# Side-chain changes in a minibinder against a Micromonosporaceae hydrolase

The target was an alpha/beta fold hydrolase from Micromonosporaceae, possibly a single domain of it, and the starting design was a 69-residue minibinder. All structures and binding outcomes described here were computed, not measured.

Target sequence: MTTDDMRVRSADGTALAVRRRGAGDPVLLLHGSGGGLHSWAQVAELLAGRYETWMPARRGYHPSDVPPGPKSFPDEVADVIAVLAAIGRPAHLVGGSYGATLALHVAATEPARLRSLAVFEPPLFAAGHTLAPLL

Starting binder sequence: SWTMPIMDVDDDGDLVVKVVDENGKPLSELEVEIDDDDDFDFDDDEEVRGLVLFRDDKGRWKLVSAAKI

Structure prediction before any mutation:
Amino acid sequence: MTTDDMRVRSADGTALAVRRRGAGDPVLLLHGSGGGLHSWAQVAELLAGRYETWMPARRGYHPSDVPPGPKSFPDEVADVIAVLAAIGRPAHLVGGSYGATLALHVAATEPARLRSLAVFEPPLFAAGHTLAPLL
Amino acid sequence: SWTMPIMDVDDDGDLVVKVVDENGKPLSELEVEIDDDDDFDFDDDEEVRGLVLFRDDKGRWKLVSAAKI
């Protein structure tokens, strides 16, 4: 079983730290607010025998670049696309909280990059309501 | 400019994720196909806590599971 850290550059040049674990079909795991590189570590351990998990730290979370100022949702969508491009083949996409909002946006706009989608507790989430990120 | 996802239910009762611009104009969408005999009907007042979808070999989004309040 392998664990490997790498960096992926987003469209605006922001460098994202990504931890990879296991081998097999790719799974991209997006942490929410207050998370980080280790948020999905237990899930990645469970999946490592059958999947290659990719766990980015979102921009603003060490060891990814931490630019000053408020986060831009479109920049973070571009971050996810950059990681999917680095995977280079359709992936399973998983997100919780703010990561769920990112994942929903990617699935609606770039579906060919994905095999499946799993989202948990997206903020401001009801039928007929906006899934607007507050962050 | 910016965009955001919203979740809606169409006229057939199917779950739809729309990406809208800052004026609310739909730019793209993901439509979830729910099998005819499935119990997953979404009302406009229901809150979805979790969603698992699969993309089939024709590019269609199929509901695998949903968790509601």
């Amino acid at each position: 079983m392998t664990t490997d850290d790498m960096r992926v550059r987003s469209a605006d040049g922001t460098a994202l730290a990504v931890r990879r674990r296991g081998a097999g079909d790719p799974v991209l795991l997006l942490h929410g607010s207050g998370g980080g590189l280790h948020s999905w570590a237990q899930v990645a351990e469970l999946l490592a025998g059958r999947y290659e998990t990719w766990m980015p730290a979102r921009r603003g979370y060490h060891p990814s670049d931490v630019p000053p100022g408020p986060k831009s949702f479109p920049d973070e969508v571009a971050d996810v696309i950059a990681v999917l491009a680095a995977i280079g083949r359709p992936a399973h996409l998983v997100g919780g909280s703010y990561g769920a909002t990112l994942a929903l946006h990617v699935a609606a706009t770039e579906p060919a990059r994905l095999r499946s989608l799993a989202v948990f507790e997206p903020p401001l989430f009801a039928a007929g309501h906006t899934l607007a990120p507050l962050l | 400019s910016w965009t955001m996802p919203i979740m809606d239910v169409d006229d057939d009762g199917d779950l739809v994720v729309k990406v809208v611009d800052e004026n609310g104009k739909p730019l793209s969408e993901l439509e979830v196909e729910i099998d005819d005999d499935d119990d997953f009907d979404f009302d406009d007042d229901e809150e979805v806590r979790g969603l698992v979808l699969f993309r089939d070999d024709k590019g269609r989004w199929k509901l695998v599971s949903a968790a509601k309040i």

The site on the target combined a largely nonpolar helical surface, including F73, L104, H105, A107, A108 and P111, with a strand running from S116 to F120 and its flanking loops. In the starting model, the binder's fourth strand paired with this strand through backbone hydrogen bonds, while binder P5, V17, V19, L30 and W61 lay against the helical surface. Each round altered the best design so far, called the reference, and was judged against it. All changes were in the binder.

## 1. Positions 30 and 55

Changing L to N at position 30 and R to W at position 55 made predicted binding far weaker. L30 had rested on target A107 and A108, and R55 had hydrogen-bonded to the backbone of target P111 and R115. The variant could not be placed reliably, and the loss could not be assigned to either change alone.

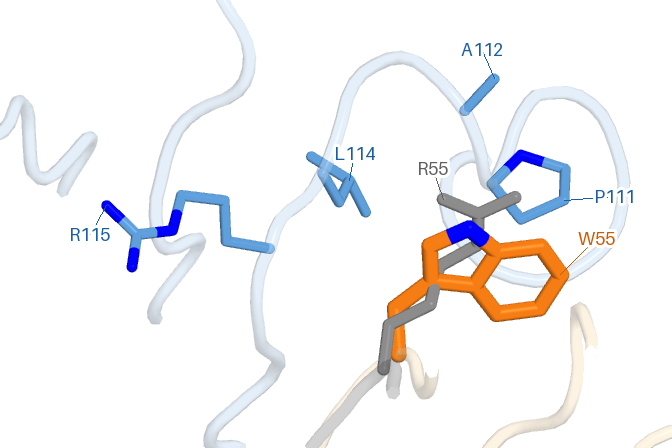
R to W at position 55 near target P111, A112, L114 and R115, with the old side chain gray, the new one orange and target residues blue. Only one of the repeated predictions is pictured each time, with dashes for its possible hydrogen bonds; only those that persist from model to model count as bonds in the text.

## 2. Position 49

With R to Q at position 49, computed binding went up sharply, and this design became the reference. Glutamine kept the backbone hydrogen bond to target E121 but gave up arginine's salt bridge to it. The binder shifted, bringing T3 and V19 onto target F73 and V19 onto target L104, while T3 lost its hydrogen bond to target H105 and P5 left target F73 and H105. The rearranged packing may have outweighed the lost charge pair.

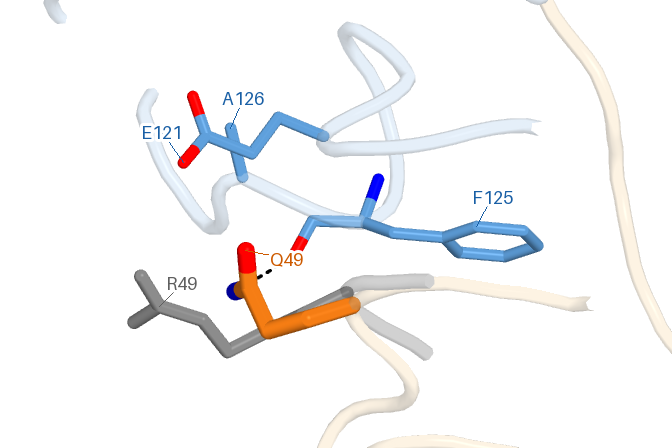
R to Q at position 49, with target E121, F125 and A126.

## 3. Position 4

The change of M to R at position 4 was predicted to be harmless, though no help, and was not kept. Methionine had only grazed target T101, whereas arginine lay against target L124, a contact that apparently added little.

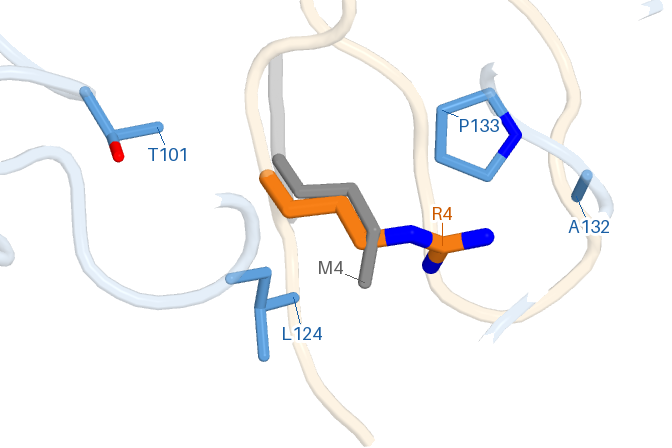
M to R at position 4, with target T101, L124, A132 and P133.

## 4. Positions 1 and 6

Together, S to W at position 1 and I to L at position 6 were predicted to impair binding. Serine had lacked a stable partner, while tryptophan reached target S72, F73 and P74. Position 6 traded a marginal contact with target L124 for one with F125, and the shifted binder gained backbone hydrogen bonds from M7 to target F125 and A127. These added contacts did not explain the decline.

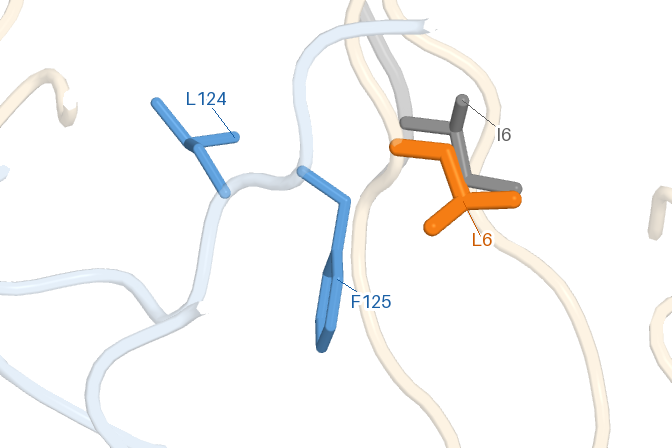
I to L at position 6, beside target L124 and F125.

## 5. Positions 47 and 49

Changing E to Q at position 47 and Q to M at position 49 left computed binding about the same, so the reference stood. Position 47 lost a faint contact with target A126. Methionine kept the backbone bond to target E121 and also packed against that residue, and binder P5 met target F125, without net benefit.

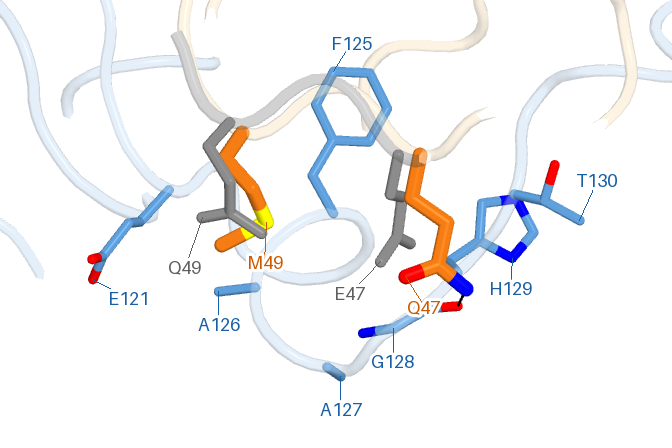
Q to M at position 49 and E to Q at position 47, with target E121 and F125 through T130.

## 6. Position 50

A design with G to E at position 50 was predicted to bind about as well as the reference and was set aside. Glycine had skimmed target V119 and F120, whereas glutamate rested on F120. The binder moved, bringing M7 and D44 into contact with target A127. The position seemed to have room for a side chain without needing one.

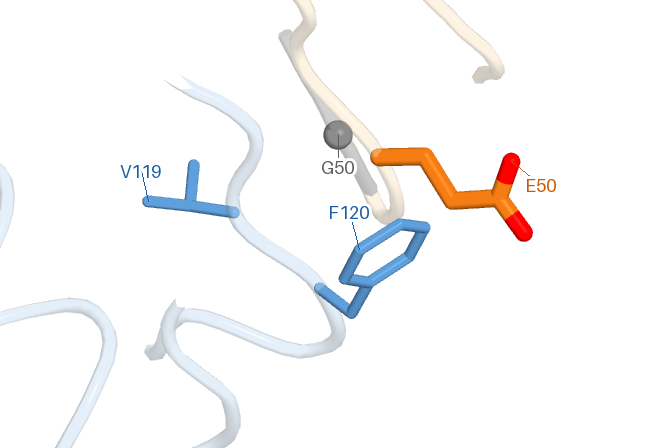
G to E at position 50, beside target V119 and F120.

## 7. Positions 3 and 48

After T to L at position 3 and V to W at position 48, computed binding went down. Threonine had contacted target F73 and T101, but leucine retained only F73. Tryptophan just brushed target P122, where valine had made no lasting contact. In the shifted complex, binder V52 gained target A118 while L51 lost its packing on target V119. Either change could have been responsible.

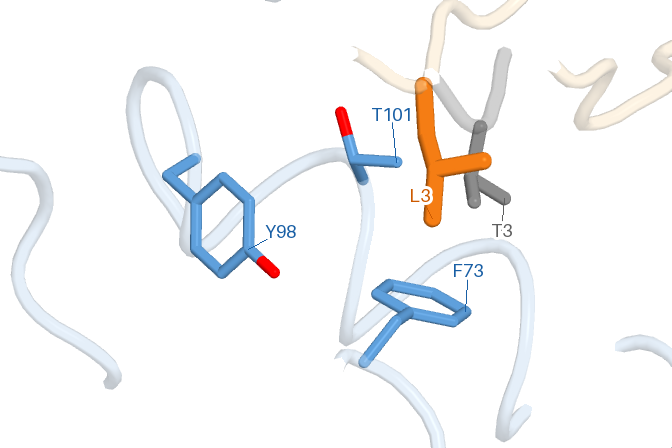
T to L at position 3, with target F73, Y98 and T101.

## 8. Position 27

The change of L to S at position 27 was predicted to be very harmful. Leucine had packed against target F73, whereas the small, polar serine made only glancing contact with target H105. The binder moved and M4 reached target P133, which apparently did not compensate for the lost nonpolar contact with the aromatic ring.

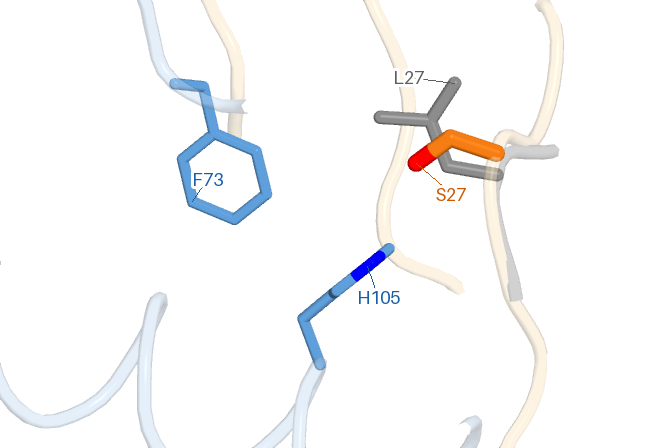
L to S at position 27, with target F73 and H105.

## 9. Positions 7 and 49

Predicted binding was weaker with M to R at position 7 and Q to N at position 49. Position 7 lost its light contact with target F125, while asparagine preserved the backbone bond to target E121. As the binder shifted, W2 and E22 gained target L131 and F125, respectively, but T3 left target F73 and P5 left target T101 and L104. This retreat from the helical surface may have caused the decline.

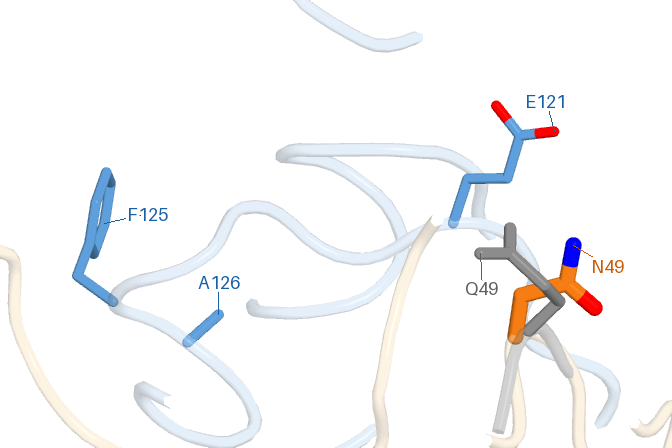
Q to N at position 49, with target E121, F125 and A126.

## 10. Position 27

With L to I at position 27, the design was predicted to bind far worse. The binder moved, and isoleucine neither kept leucine's contact with target F73 nor found another. Because these isomers are similarly hydrophobic, shape probably mattered: isoleucine branches nearer the backbone and may have fitted poorly against the ring.

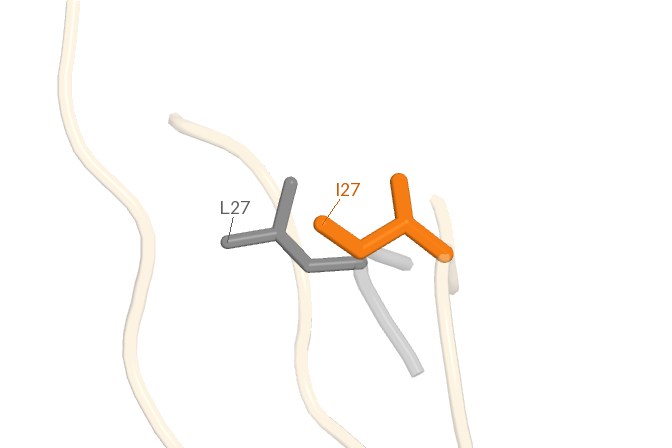
L to I at position 27, with the old binder superimposed on the new pose and no target residue near enough to show.

## 11. Position 53

Shortening L to A at position 53 was predicted to impair binding. The backbone hydrogen bond to target L117 survived, but the side-chain packing on it disappeared. Although binder V52 met target A118 in the altered pose, the result suggested that strand pairing here benefited from leucine's nonpolar support.

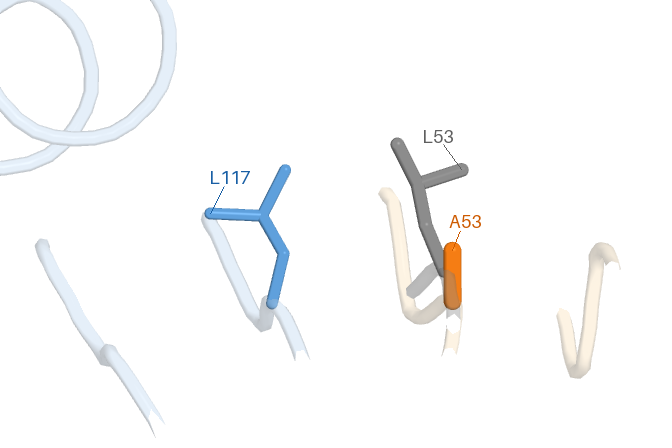
L to A at position 53, beside target L117.

## 12. Position 47

Changing E to R at position 47 sent computed binding down steeply. The residue itself merely exchanged a slight contact with target A126 for one with L124. Elsewhere, binder T3 and V19 lost the packing gained in round 2, P5 returned to target F73 and H105, and M4 met target L131. The charge reversal may have acted indirectly by favoring a poorer placement.

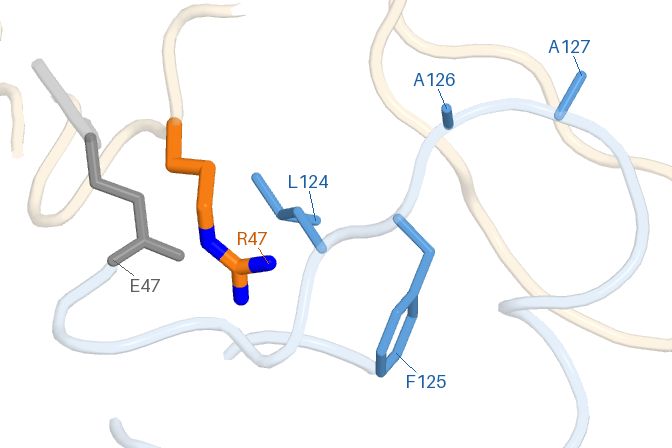
E to R at position 47, with target L124 through A127.

## 13. Positions 26 and 49

The pair P to V at position 26 and Q to I at position 49 was predicted to improve binding, and both were carried into the new reference. Neither residue at position 26 engaged the target steadily, and isoleucine kept the backbone bond to target E121, so the contacts offered no explanation. Isoleucine's preference for strands may have helped, but neither change was tested alone.

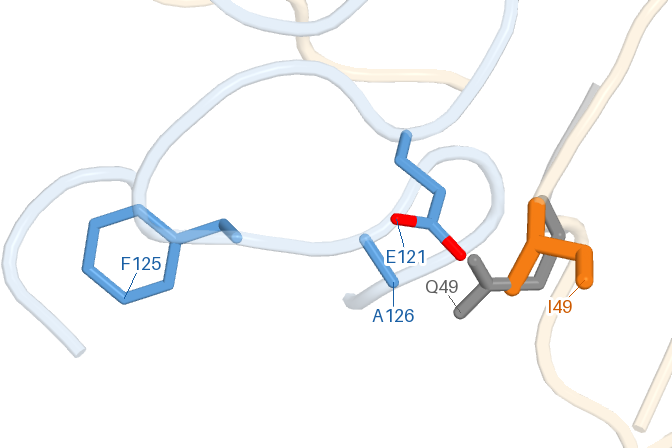
Q to I at position 49, with target E121, F125 and A126.

## 14. Positions 48 and 53

Combining V to K at position 48 with L to Y at position 53 made predicted binding much weaker. Valine had grazed target A126, whereas lysine lay against target E121. Tyrosine kept both of leucine's interactions with target L117. The binder shifted, F54 gained target S116, and R55 lost a hydrogen bond to the backbone of target L114. The larger ring may have displaced the strand, although lysine could also have been responsible.

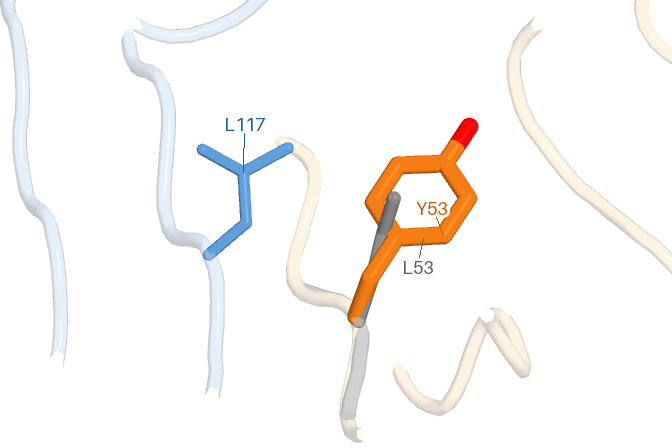
L to Y at position 53, beside target L117.

## 15. Position 27

The change of L to F at position 27 was predicted to be harmless but brought no gain, and leucine was retained. Phenylalanine maintained the contact with target F73 and extended to P74. Together with the serine and isoleucine results, this suggested that reaching F73 was what mattered here.

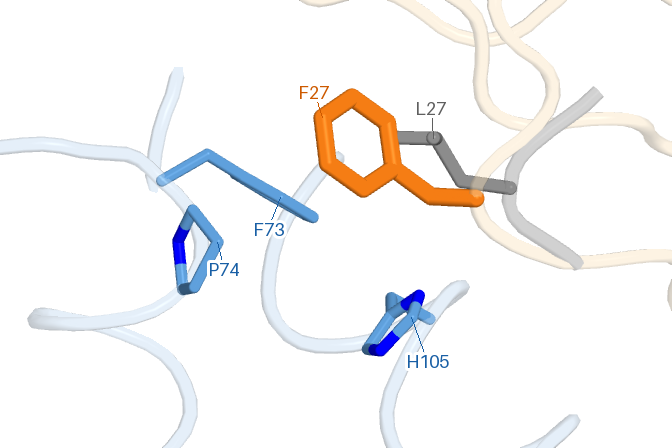
L to F at position 27, with target F73, P74 and H105.

## 16. Position 22

Computed binding was essentially unchanged by E to Q at position 22, and the reference stayed. Neither side chain at this loop position held a stable contact with the target, consistent with the charge being unimportant there.

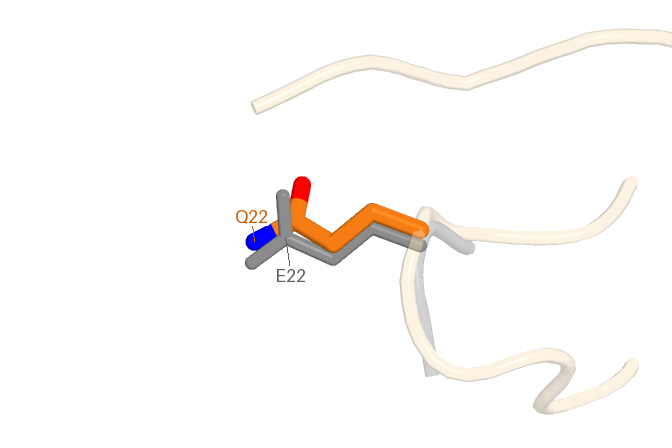
E to Q at position 22, with no target residue close enough to draw.

## Final design and interface preferences

The best design came from round 13 and was predicted to bind far better than the start, with a confidently modelled interface. Its net changes were P to V at position 26 and R to I at position 49.

Final binder sequence: SWTMPIMDVDDDGDLVVKVVDENGKVLSELEVEIDDDDDFDFDDDEEVIGLVLFRDDKGRWKLVSAAKI

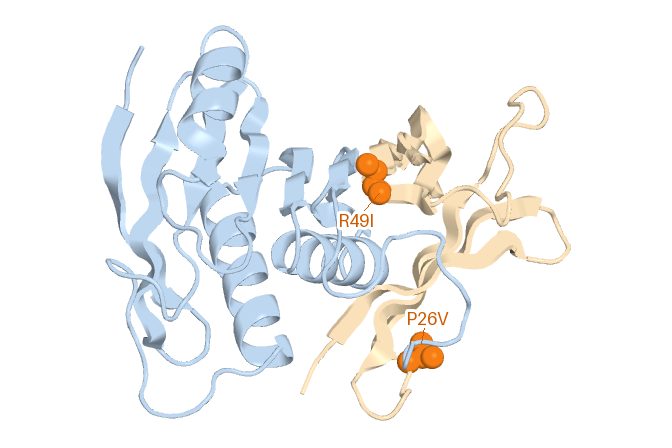
The final complex, with the target pale blue, the binder pale orange and side chains that differ from the start as orange spheres.

The predictions favored a binder strand whose positions 49, 51, 53 and 55 formed backbone hydrogen bonds with target E121, V119, L117 and R115, respectively. Leucine suited position 53. Position 49 did not need a salt bridge: glutamine far surpassed arginine, and the best design carried isoleucine there alongside V26.

They also favored nonpolar cover for the helical surface. Position 27 called for a side chain able to reach target F73, either leucine or phenylalanine. In the final model, binder T3 and V19 shared that ring, P5, V17 and V19 covered target L104, and S28 hydrogen-bonded to target H105. Binder L30 lay on target A107 and A108, and W61 bridged helix and strand, although several of these positions were never varied.

The predictions argued against serine or isoleucine at position 27, alanine at 53, and arginine at 47 or 49. Tyrosine at 53 with lysine at 48, and the joint replacement of L30 and R55, were strongly disfavored as pairs. Extra contacts at the edge of the site did not by themselves bring stronger predicted binding.